# Substitutions in a minibinder against a bacterial HIT domain-containing protein

The target, a bacterial HIT domain-containing protein: MVCKNRALGHFPVQFMKTLFQKILDGEIPSKIVYKDDVCAAINDINPQAPVHVLLFPVKPIARISEASAEDAQILSHLMLTAPKIAEQCGLKDGFRIVINNGLLAGETVPHLHIHILGGRQLHWPPC

The starting 72-residue binder: QSFAEQERLFREVHRDPLARYLEAGLMSPEEVYEQFVLGVADNAESPEFERRLIAKVERLFRRGRFLRWLFQ

Modelled complex:
């Protein structure tokens, strides 16, 4: 997503890369566990399950609620890639995907990402 | 929500991930500050809240007190 022009008085937001962009550009070290032309995945630095992977598009779509029809093929690719990554991680007996949208949902990185969780019994209800 | 309640929520949501990146040596203190500001600017409920919180954390960063405030 193109950087938004914001009137903040000191212009830091217009030129800021997200964590995932910095990782893709090699500015922040991280083991990329999956990558193609459309998306990439890394292990979460603070895992909440034995397998906790973050899958995100190369395009910096801020969050799912801000995606548009132009993003449909990217979104489809993400959803189809998630179970392939889960299988790669040995999650044939079950996994959960989570997309956090907005502050109250616990969104921290303003770059759309899918949490892939597994490797143990997962709690229900989900919150 | 009061300013203080929204500020607390932003701090609580960002604190642990940013602490882990800092502790692992994967982010500098400046990068932690920048990622926090990006999160506020992109997700603030109102322009007034955004302006006030970003101004506050900028002052804290300039005075070398941002990390203590974030991780308290």
């Amino acid at each position: 997503m193109v950087c938004k022009n914001r009137a903040l008085g000191h212009f830091p937001v217009q030129f800021m890369k997200t964590l995932f962009q910095k990782i893709l550009d090699g500015e922040i070290p991280s083991k990329i566990v999956y990558k193609d032309d459309v998306c990439a995945a890394i292990n979460d630095i603070n895992p909440q399950a034995p397998v906790h992977v973050l899958l995100f598009p190369v395009k910096p779509i801020a969050r799912i609620s801000e995606a548009s029809a132009e993003d449909a093929q990217i979104l489809s690719h993400l959803m189809l890639t998630a179970p392939k990554i889960a299988e790669q991680c040995g999650l044939k007996d079950g996994f959960r995907i989570v997309i956090n949208n907005g502050l109250l949902a616990g969104e921290t990185v303003p770059h759309l990402h899918i949490h892939i969780l597994g490797g143990r019994q997962l709690h229900w209800p989900p919150c | 929500q009061s300013f203080a309640e929204q500020e607390r929520l932003f701090r609580e949501v960002h604190r642990d991930p940013l602490a882990r990146y800092l502790e692992a040596g994967l982010m500098s203190p400046e990068e932690v500050y920048e990622q926090f500001v990006l999160g506020v600017a992109d997700n603030a409920e109102s322009p007034e809240f955004e302006r006030r919180l970003i101004a506050k954390v900028e002052r804290l960063f300039r005075r070398g007190r941002f990390l203590r405030w974030l991780f308290q």

Every structure and outcome described here is computed rather than measured.

## L26K and D42M

Following L26K and D42M, the complex is predicted to be far less stable than with the starting design, our first parent. In the parent, binder Leu26 rests against target Pro29, and binder Asp42 forms a salt bridge with target Arg63. The mutant cannot be placed reliably, so either substitution could be responsible, and neither is kept.

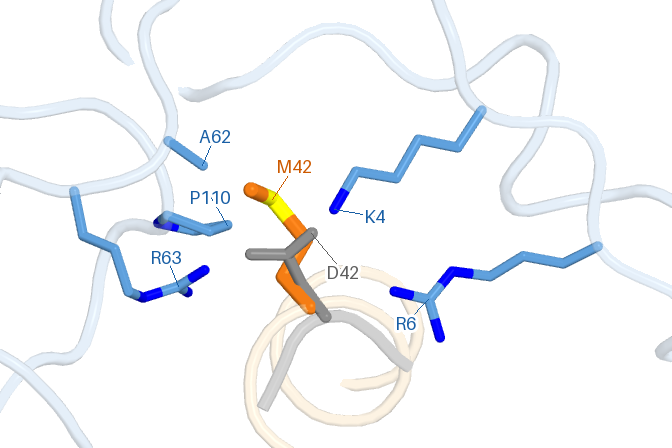
D42M overlaid on the parent's pose, with the old side chain gray, the new one orange and target residues, including Arg63 and Pro110, blue. Each close-up shows one of several predicted models, with close polar atoms joined by dashes; the text goes by what most predictions agree on, which may be fewer bonds.

## R20M, E31K and I54L

Carrying R20M, E31K and I54L, the binder is expected to bind far more weakly than the parent. Its position is uncertain, but the old contacts suggest reasons. Methionine lacks the polar group that binder Arg20 offers to target Ile45 and Asn46, and E31K puts a positive charge where glutamate pairs with target Lys22.

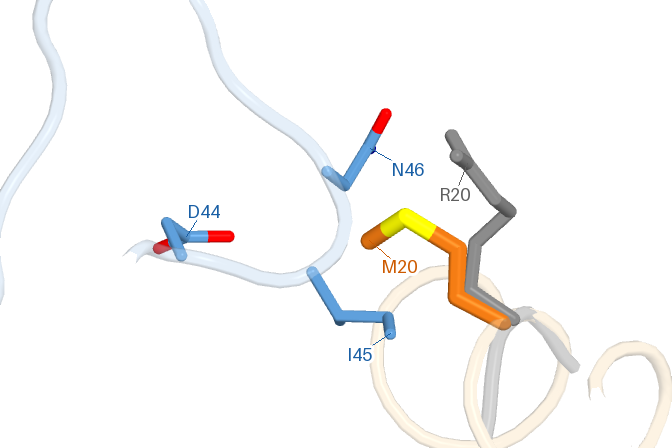
R20M overlaid on the parent's pose, beside target Ile45 and Asn46.

## M27I, L38F and E50Q

Predicted affinity following M27I, L38F and E50Q decreases relative to the parent. Binder Phe38 reaches more of the target than leucine does, yet binder Gln35 loses its hydrogen bond to the backbone of target Leu19. E50Q also removes a salt bridge to target Arg6. Added contacts at one position need not improve the whole interface.

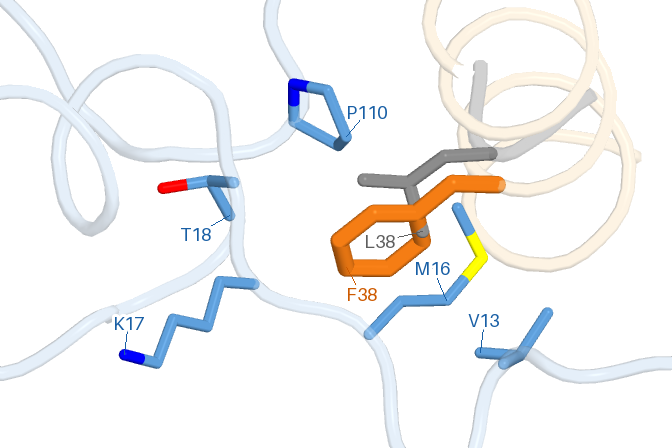
L38F among target Val13, Met16, Lys17, Thr18 and Pro110.

## L26K and G39I

The L26K/G39I mutant is modelled as a severely compromised binder, with no dependable placement. Lysine again replaces the hydrophobic partner of target Pro29, a plausible cost. Binder Gly39 makes no lasting target contact, although a branched side chain there could crowd its surroundings.

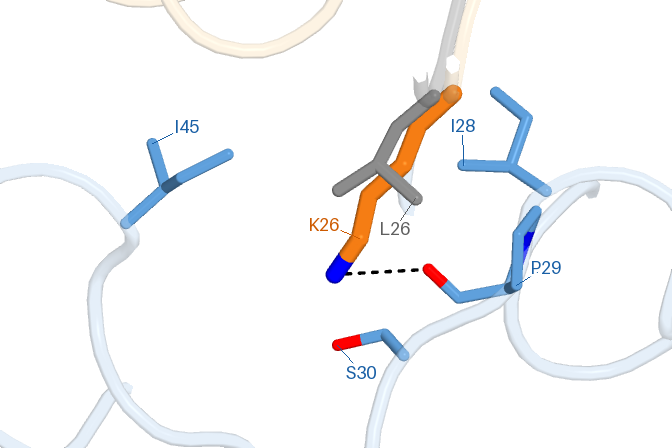
L26K near target Ile28 and Pro29.

## L9Y and A41G

For the L9Y/A41G mutant, predicted affinity holds steady. Binder Tyr9 keeps the contact with target Leu103 and adds hydrogen bonds to the nearby target backbone. However, binder Val13 loses target Leu103 and Gly106, and A41G removes the methyl group touching target Val13. Gains and losses may cancel, and the parent stays.

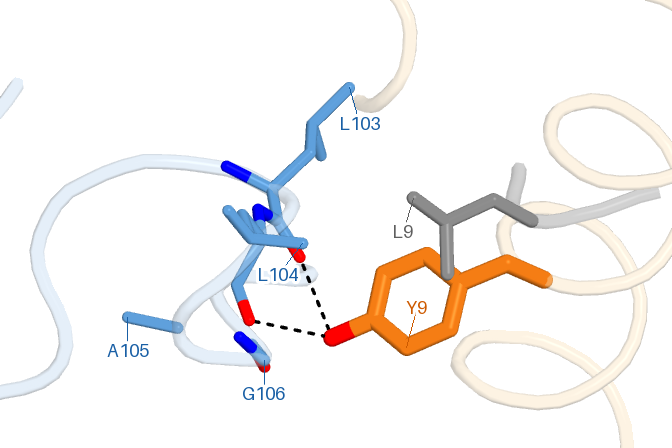
L9Y beside target Leu103, Leu104 and Gly106.

## L38Y and A41Y

The computed effect of L38Y and A41Y on binding is strongly detrimental. Binder Tyr38 keeps leucine's partners and adds target Val13 and Lys17, while binder Tyr41 still meets target Val13. These contacts do not explain the drop, though two large rings one helical turn apart may be hard to accommodate.

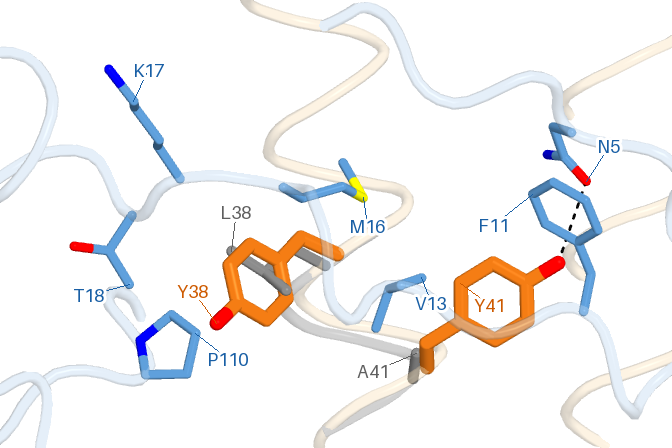
L38Y and A41Y near target Val13, Met16 and Pro110.

## F10Y and F61A

Following F10Y and F61A, the modelled complex is more stable, and this mutant becomes the parent. Binder Tyr10 lies against target Leu103 just as phenylalanine does, and binder position 61 has no persistent target contact before or after. The contacts leave the gain unexplained, although a hydroxyl could suit a partly exposed ring.

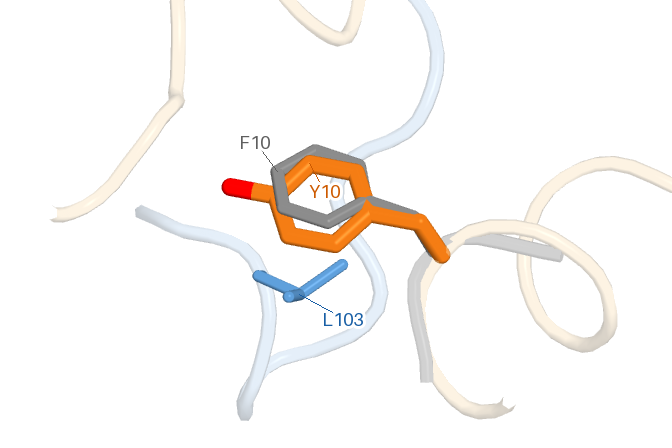
F10Y beside target Leu103.

## E34S, V37K and N43L

With E34S, V37K and N43L, the binder is expected to be much weaker than the new parent. No convincing complex emerges. In the parent, binder Glu34 touches target Phe11 and Met16 and pairs with target Lys22, while binder Asn43 hydrogen-bonds to target Arg63 and Glu107. Serine has less reach, and leucine's side chain cannot form hydrogen bonds.

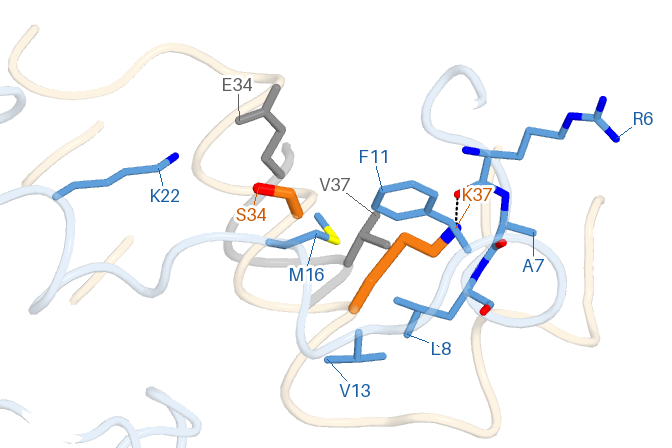
E34S and V37K near target Phe11, Met16 and Lys22.

## L9D, Y10F and D42E

Relative to the parent, predicted affinity decreases with L9D, Y10F and D42E. Binder Glu42 retains the salt bridge to target Arg63 and adds one to target Lys4. Binder positions 9 and 10 both still touch target Leu103, but placing a charge against that leucine, or undoing F10Y, may outweigh the new pairing.

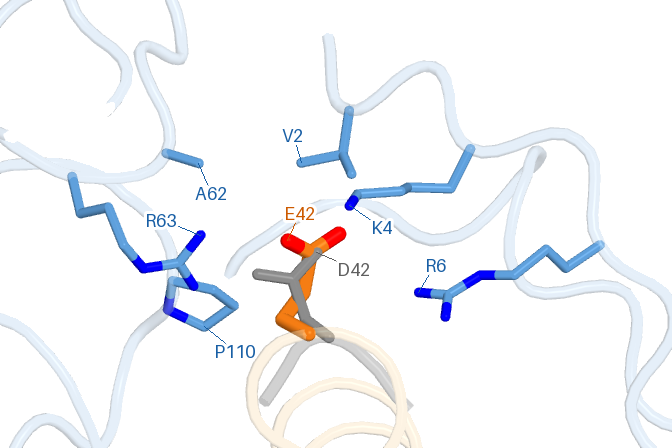
D42E with target Lys4, Arg63 and Pro110.

## Y10F, L38M and E58M

The Y10F/L38M/E58M mutant behaves as a compromised binder in the prediction. Binder Met38 keeps leucine's partners and adds target Lys17, while binder position 58 only grazes the target either way. The contacts offer no clear cause, though losing the binder's Tyr10 hydroxyl and introducing flexible methionine are both candidates.

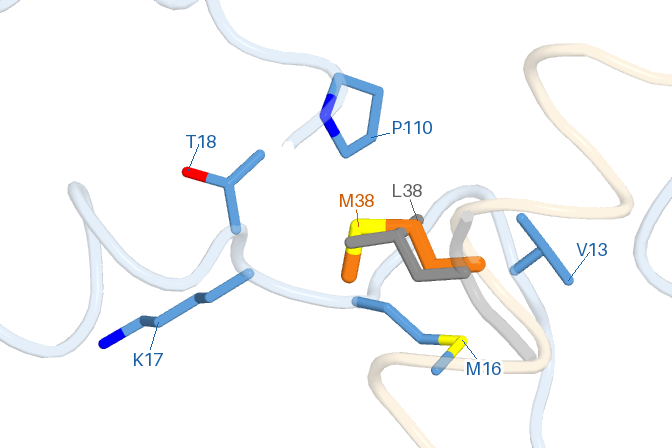
L38M among target Met16, Lys17, Thr18 and Pro110.

## R20Y, D42E and R51E

For the R20Y/D42E/R51E mutant, predicted affinity declines sharply. The binding geometry is unresolved. A rigid ring may fit poorly where binder Arg20 lies along target Ile45 and Asn46, but the longer acid near target Arg63 and the charge reversal in the binder's third helix could also contribute.

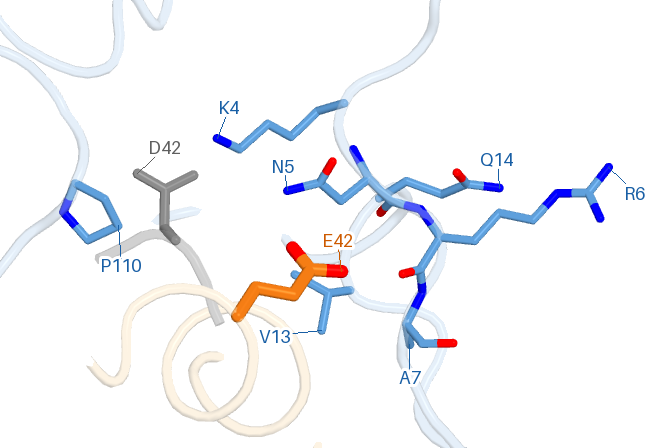
D42E overlaid on the parent's pose, near target Lys4, Arg6 and Pro110.

## R20P, E34N and N43D

The predicted effect of R20P, E34N and N43D is highly unfavorable to binding. Without a trustworthy structure, we can only infer why. Proline at binder position 20 may distort the first helix, and N43D puts a negative charge where asparagine hydrogen-bonds to target Glu107.

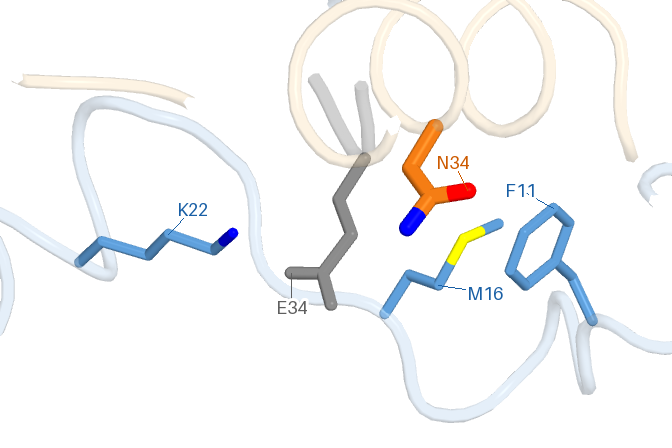
E34N near target Phe11, Met16 and Lys22.

## V13T, E31A and A41E

Following V13T, E31A and A41E, the complex is predicted to be much less stable, and its arrangement is uncertain. E31A removes the salt-bridge partner of target Lys22. The other substitutions bring polarity to nonpolar contacts, which may also hurt: in the parent, binder Val13 meets target Leu103, and binder Ala41 meets target Val13.

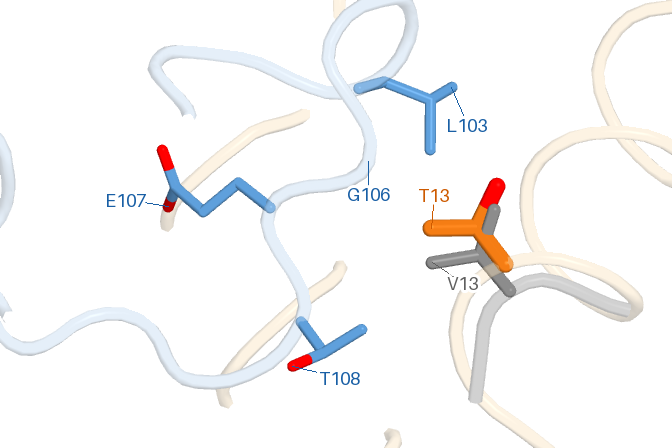
V13T near target Leu103, Gly106 and Thr108.

## L9D, N43A and E50Q

Carrying L9D, N43A and E50Q, the binder is expected to be weaker than the parent. Binder Asp9 loses touch with target Leu103, and binder Ala43 gives up the hydrogen bonds to target Arg63 and Glu107. These losses are likelier causes than E50Q, since binder Glu50 has no regular target partner in this parent.

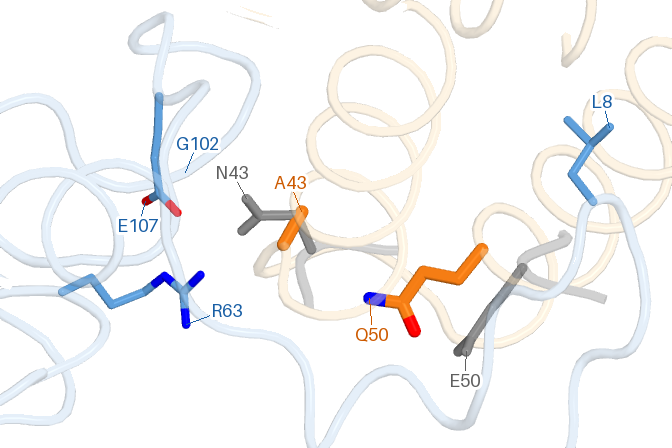
N43A and E50Q with target Leu8, Arg63 and Glu107.

## L9H, D42P and N43K

Computed affinity following L9H, D42P and N43K falls far below the parent's. The mutant has no well-defined position on the target. D42P removes the acid paired with target Arg63 while N43K adds a positive charge next door, so attraction may turn into repulsion.

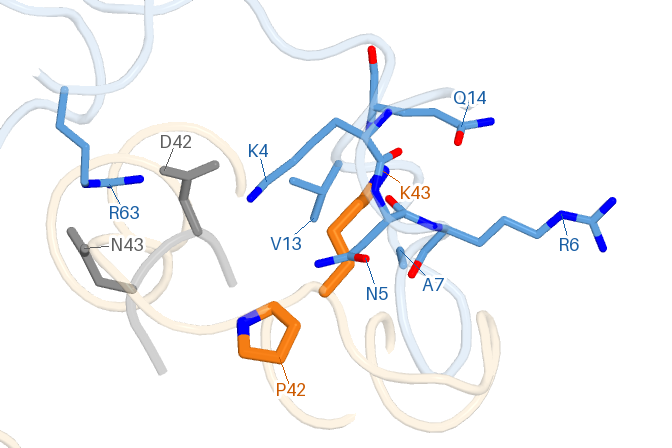
N43K and D42P overlaid on the parent's pose, near target Lys4, Arg6 and Arg63.

## Y10H, H14G and L26M

The Y10H/H14G/L26M mutant is modelled as a much poorer binder, and its contacts cannot be assigned. In the parent, binder Tyr10, His14 and Leu26 touch target Leu103, Thr108 and Pro29, respectively. All of that packing is put at risk, and glycine may also loosen the binder's first helix.

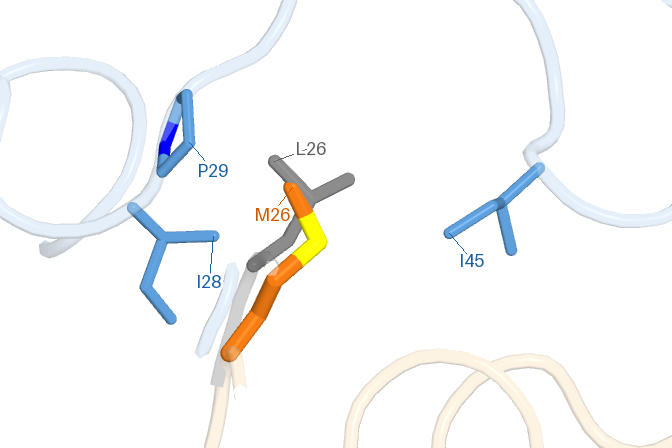
L26M near target Ile28, Pro29 and Ile45.

## D16P, E34D and R51P

For the D16P/E34D/R51P mutant, predicted affinity improves, making it the next parent. The shorter binder Asp34 keeps target Met16 but loses Phe11 and the salt bridge to Lys22. Binder Pro16 only brushes target Asn46, and binder Pro51 makes no sustained contact.

Elsewhere, binder Glu31 gains packing against target Lys22 and Ile28, and binder Pro17 takes over from Val13 in touching target Thr108. Proline restricts the backbone and may encourage this adjustment, but no substitution can be credited alone.

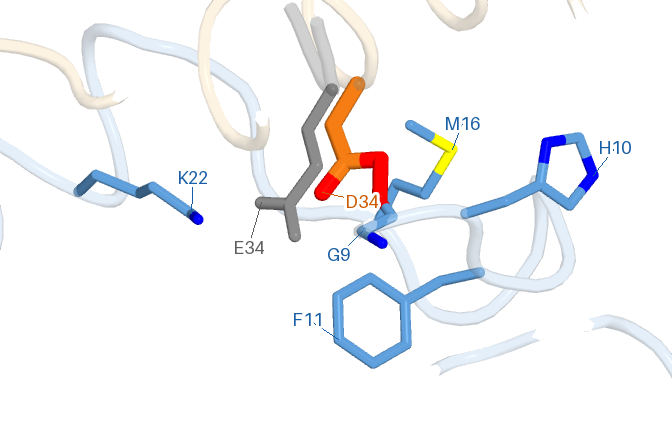
E34D near target Phe11, Met16 and Lys22.

## R20A, D34E and D42S

The computed effect of R20A, D34E and D42S on binding is favorable, and all three are carried forward. Binder Ala20 keeps target Ile45 but releases Asn46, and the restored binder Glu34 touches target Phe11 instead of Met16. Binder Glu31 loses its recently gained packing.

Binder Ser42 replaces the salt bridge to target Arg63 with a hydrogen bond, preserving the backbone hydrogen bond to that residue and the contact with target Pro110. Aspartate sits close to the like charge of target Glu107, so neutral serine may relieve repulsion while still engaging the arginine.

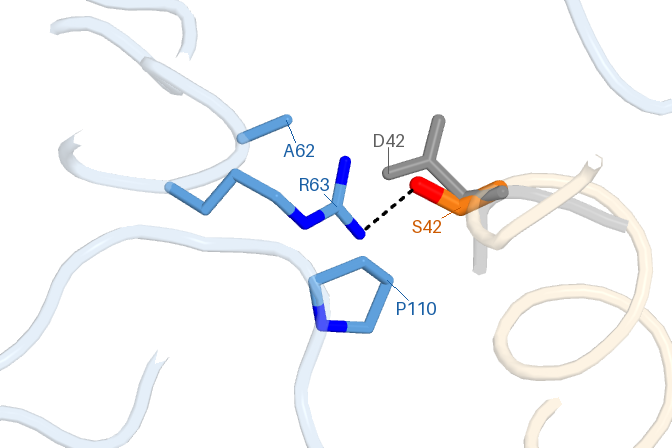
D42S with target Ala62, Arg63 and Pro110.

## L9Y and E34Q

Following L9Y and E34Q, the complex is predicted to be about equally stable, so the parent is retained. Binder Tyr9 adds a hydrogen bond to the backbone of target Leu104, and binder Gln34 touches target Met16 as well as Phe11. A negative charge at binder position 34 appears dispensable here.

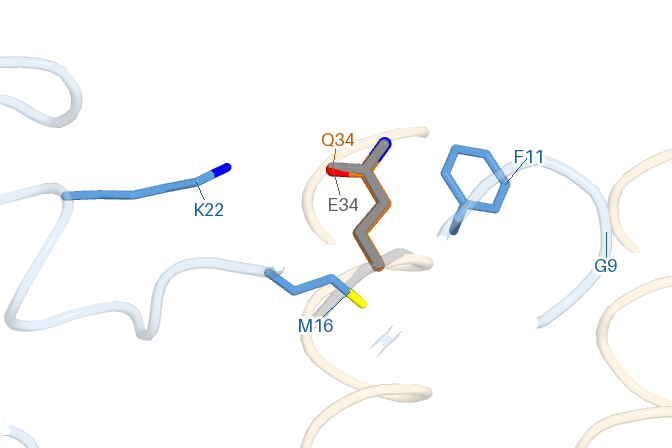
E34Q near target Phe11, Met16 and Lys22.

## The resulting design

The best design carries F10Y, D16P, R20A, D42S, R51P and F61A. It is predicted to bind far better than the starting design, with a confidently modelled interface.

Its sequence: QSFAEQERLYREVHRPPLAAYLEAGLMSPEEVYEQFVLGVASNAESPEFEPRLIAKVERLARRGRFLRWLFQ

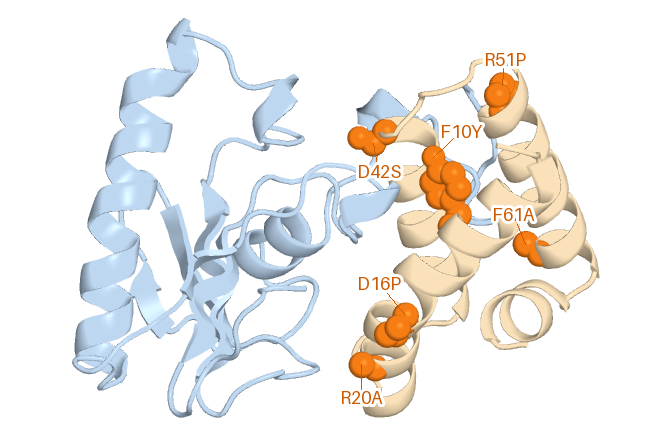
The final complex, with the target pale blue, the binder pale orange and side chains that differ from the start as orange spheres.

## What this target wants from a binder

Every mutant combines substitutions, so preferences at single positions are inferences.

Along the binder's first helix and following loop, the predictions favor hydrophobic and aromatic side chains. Binder Leu9, Tyr10 and Val13 cover target Leu103. Binder Ala20 and Tyr21 meet target Ile45, while binder Leu26 and Met27 meet target Pro29 and Ile28.

Along the second helix and just beyond, they favor an acid at binder position 31 for target Lys22, and leucine at 38 against target Met16, Thr18 and Pro110. Binder Gln35, never varied, hydrogen-bonds to the target backbone at Lys17 and Leu19. A small residue suits binder position 41, and neutral, polar Ser42 and Asn43 suit target Arg63 with its acidic neighbor Glu107.

The predictions tolerate tyrosine at binder position 9 and aspartate or glutamine at 34. They argue against charges at binder positions 9 and 26, aromatic rings at 38 and 41, proline at 20 or 42, and replacing Tyr10, Glu31 or Asn43.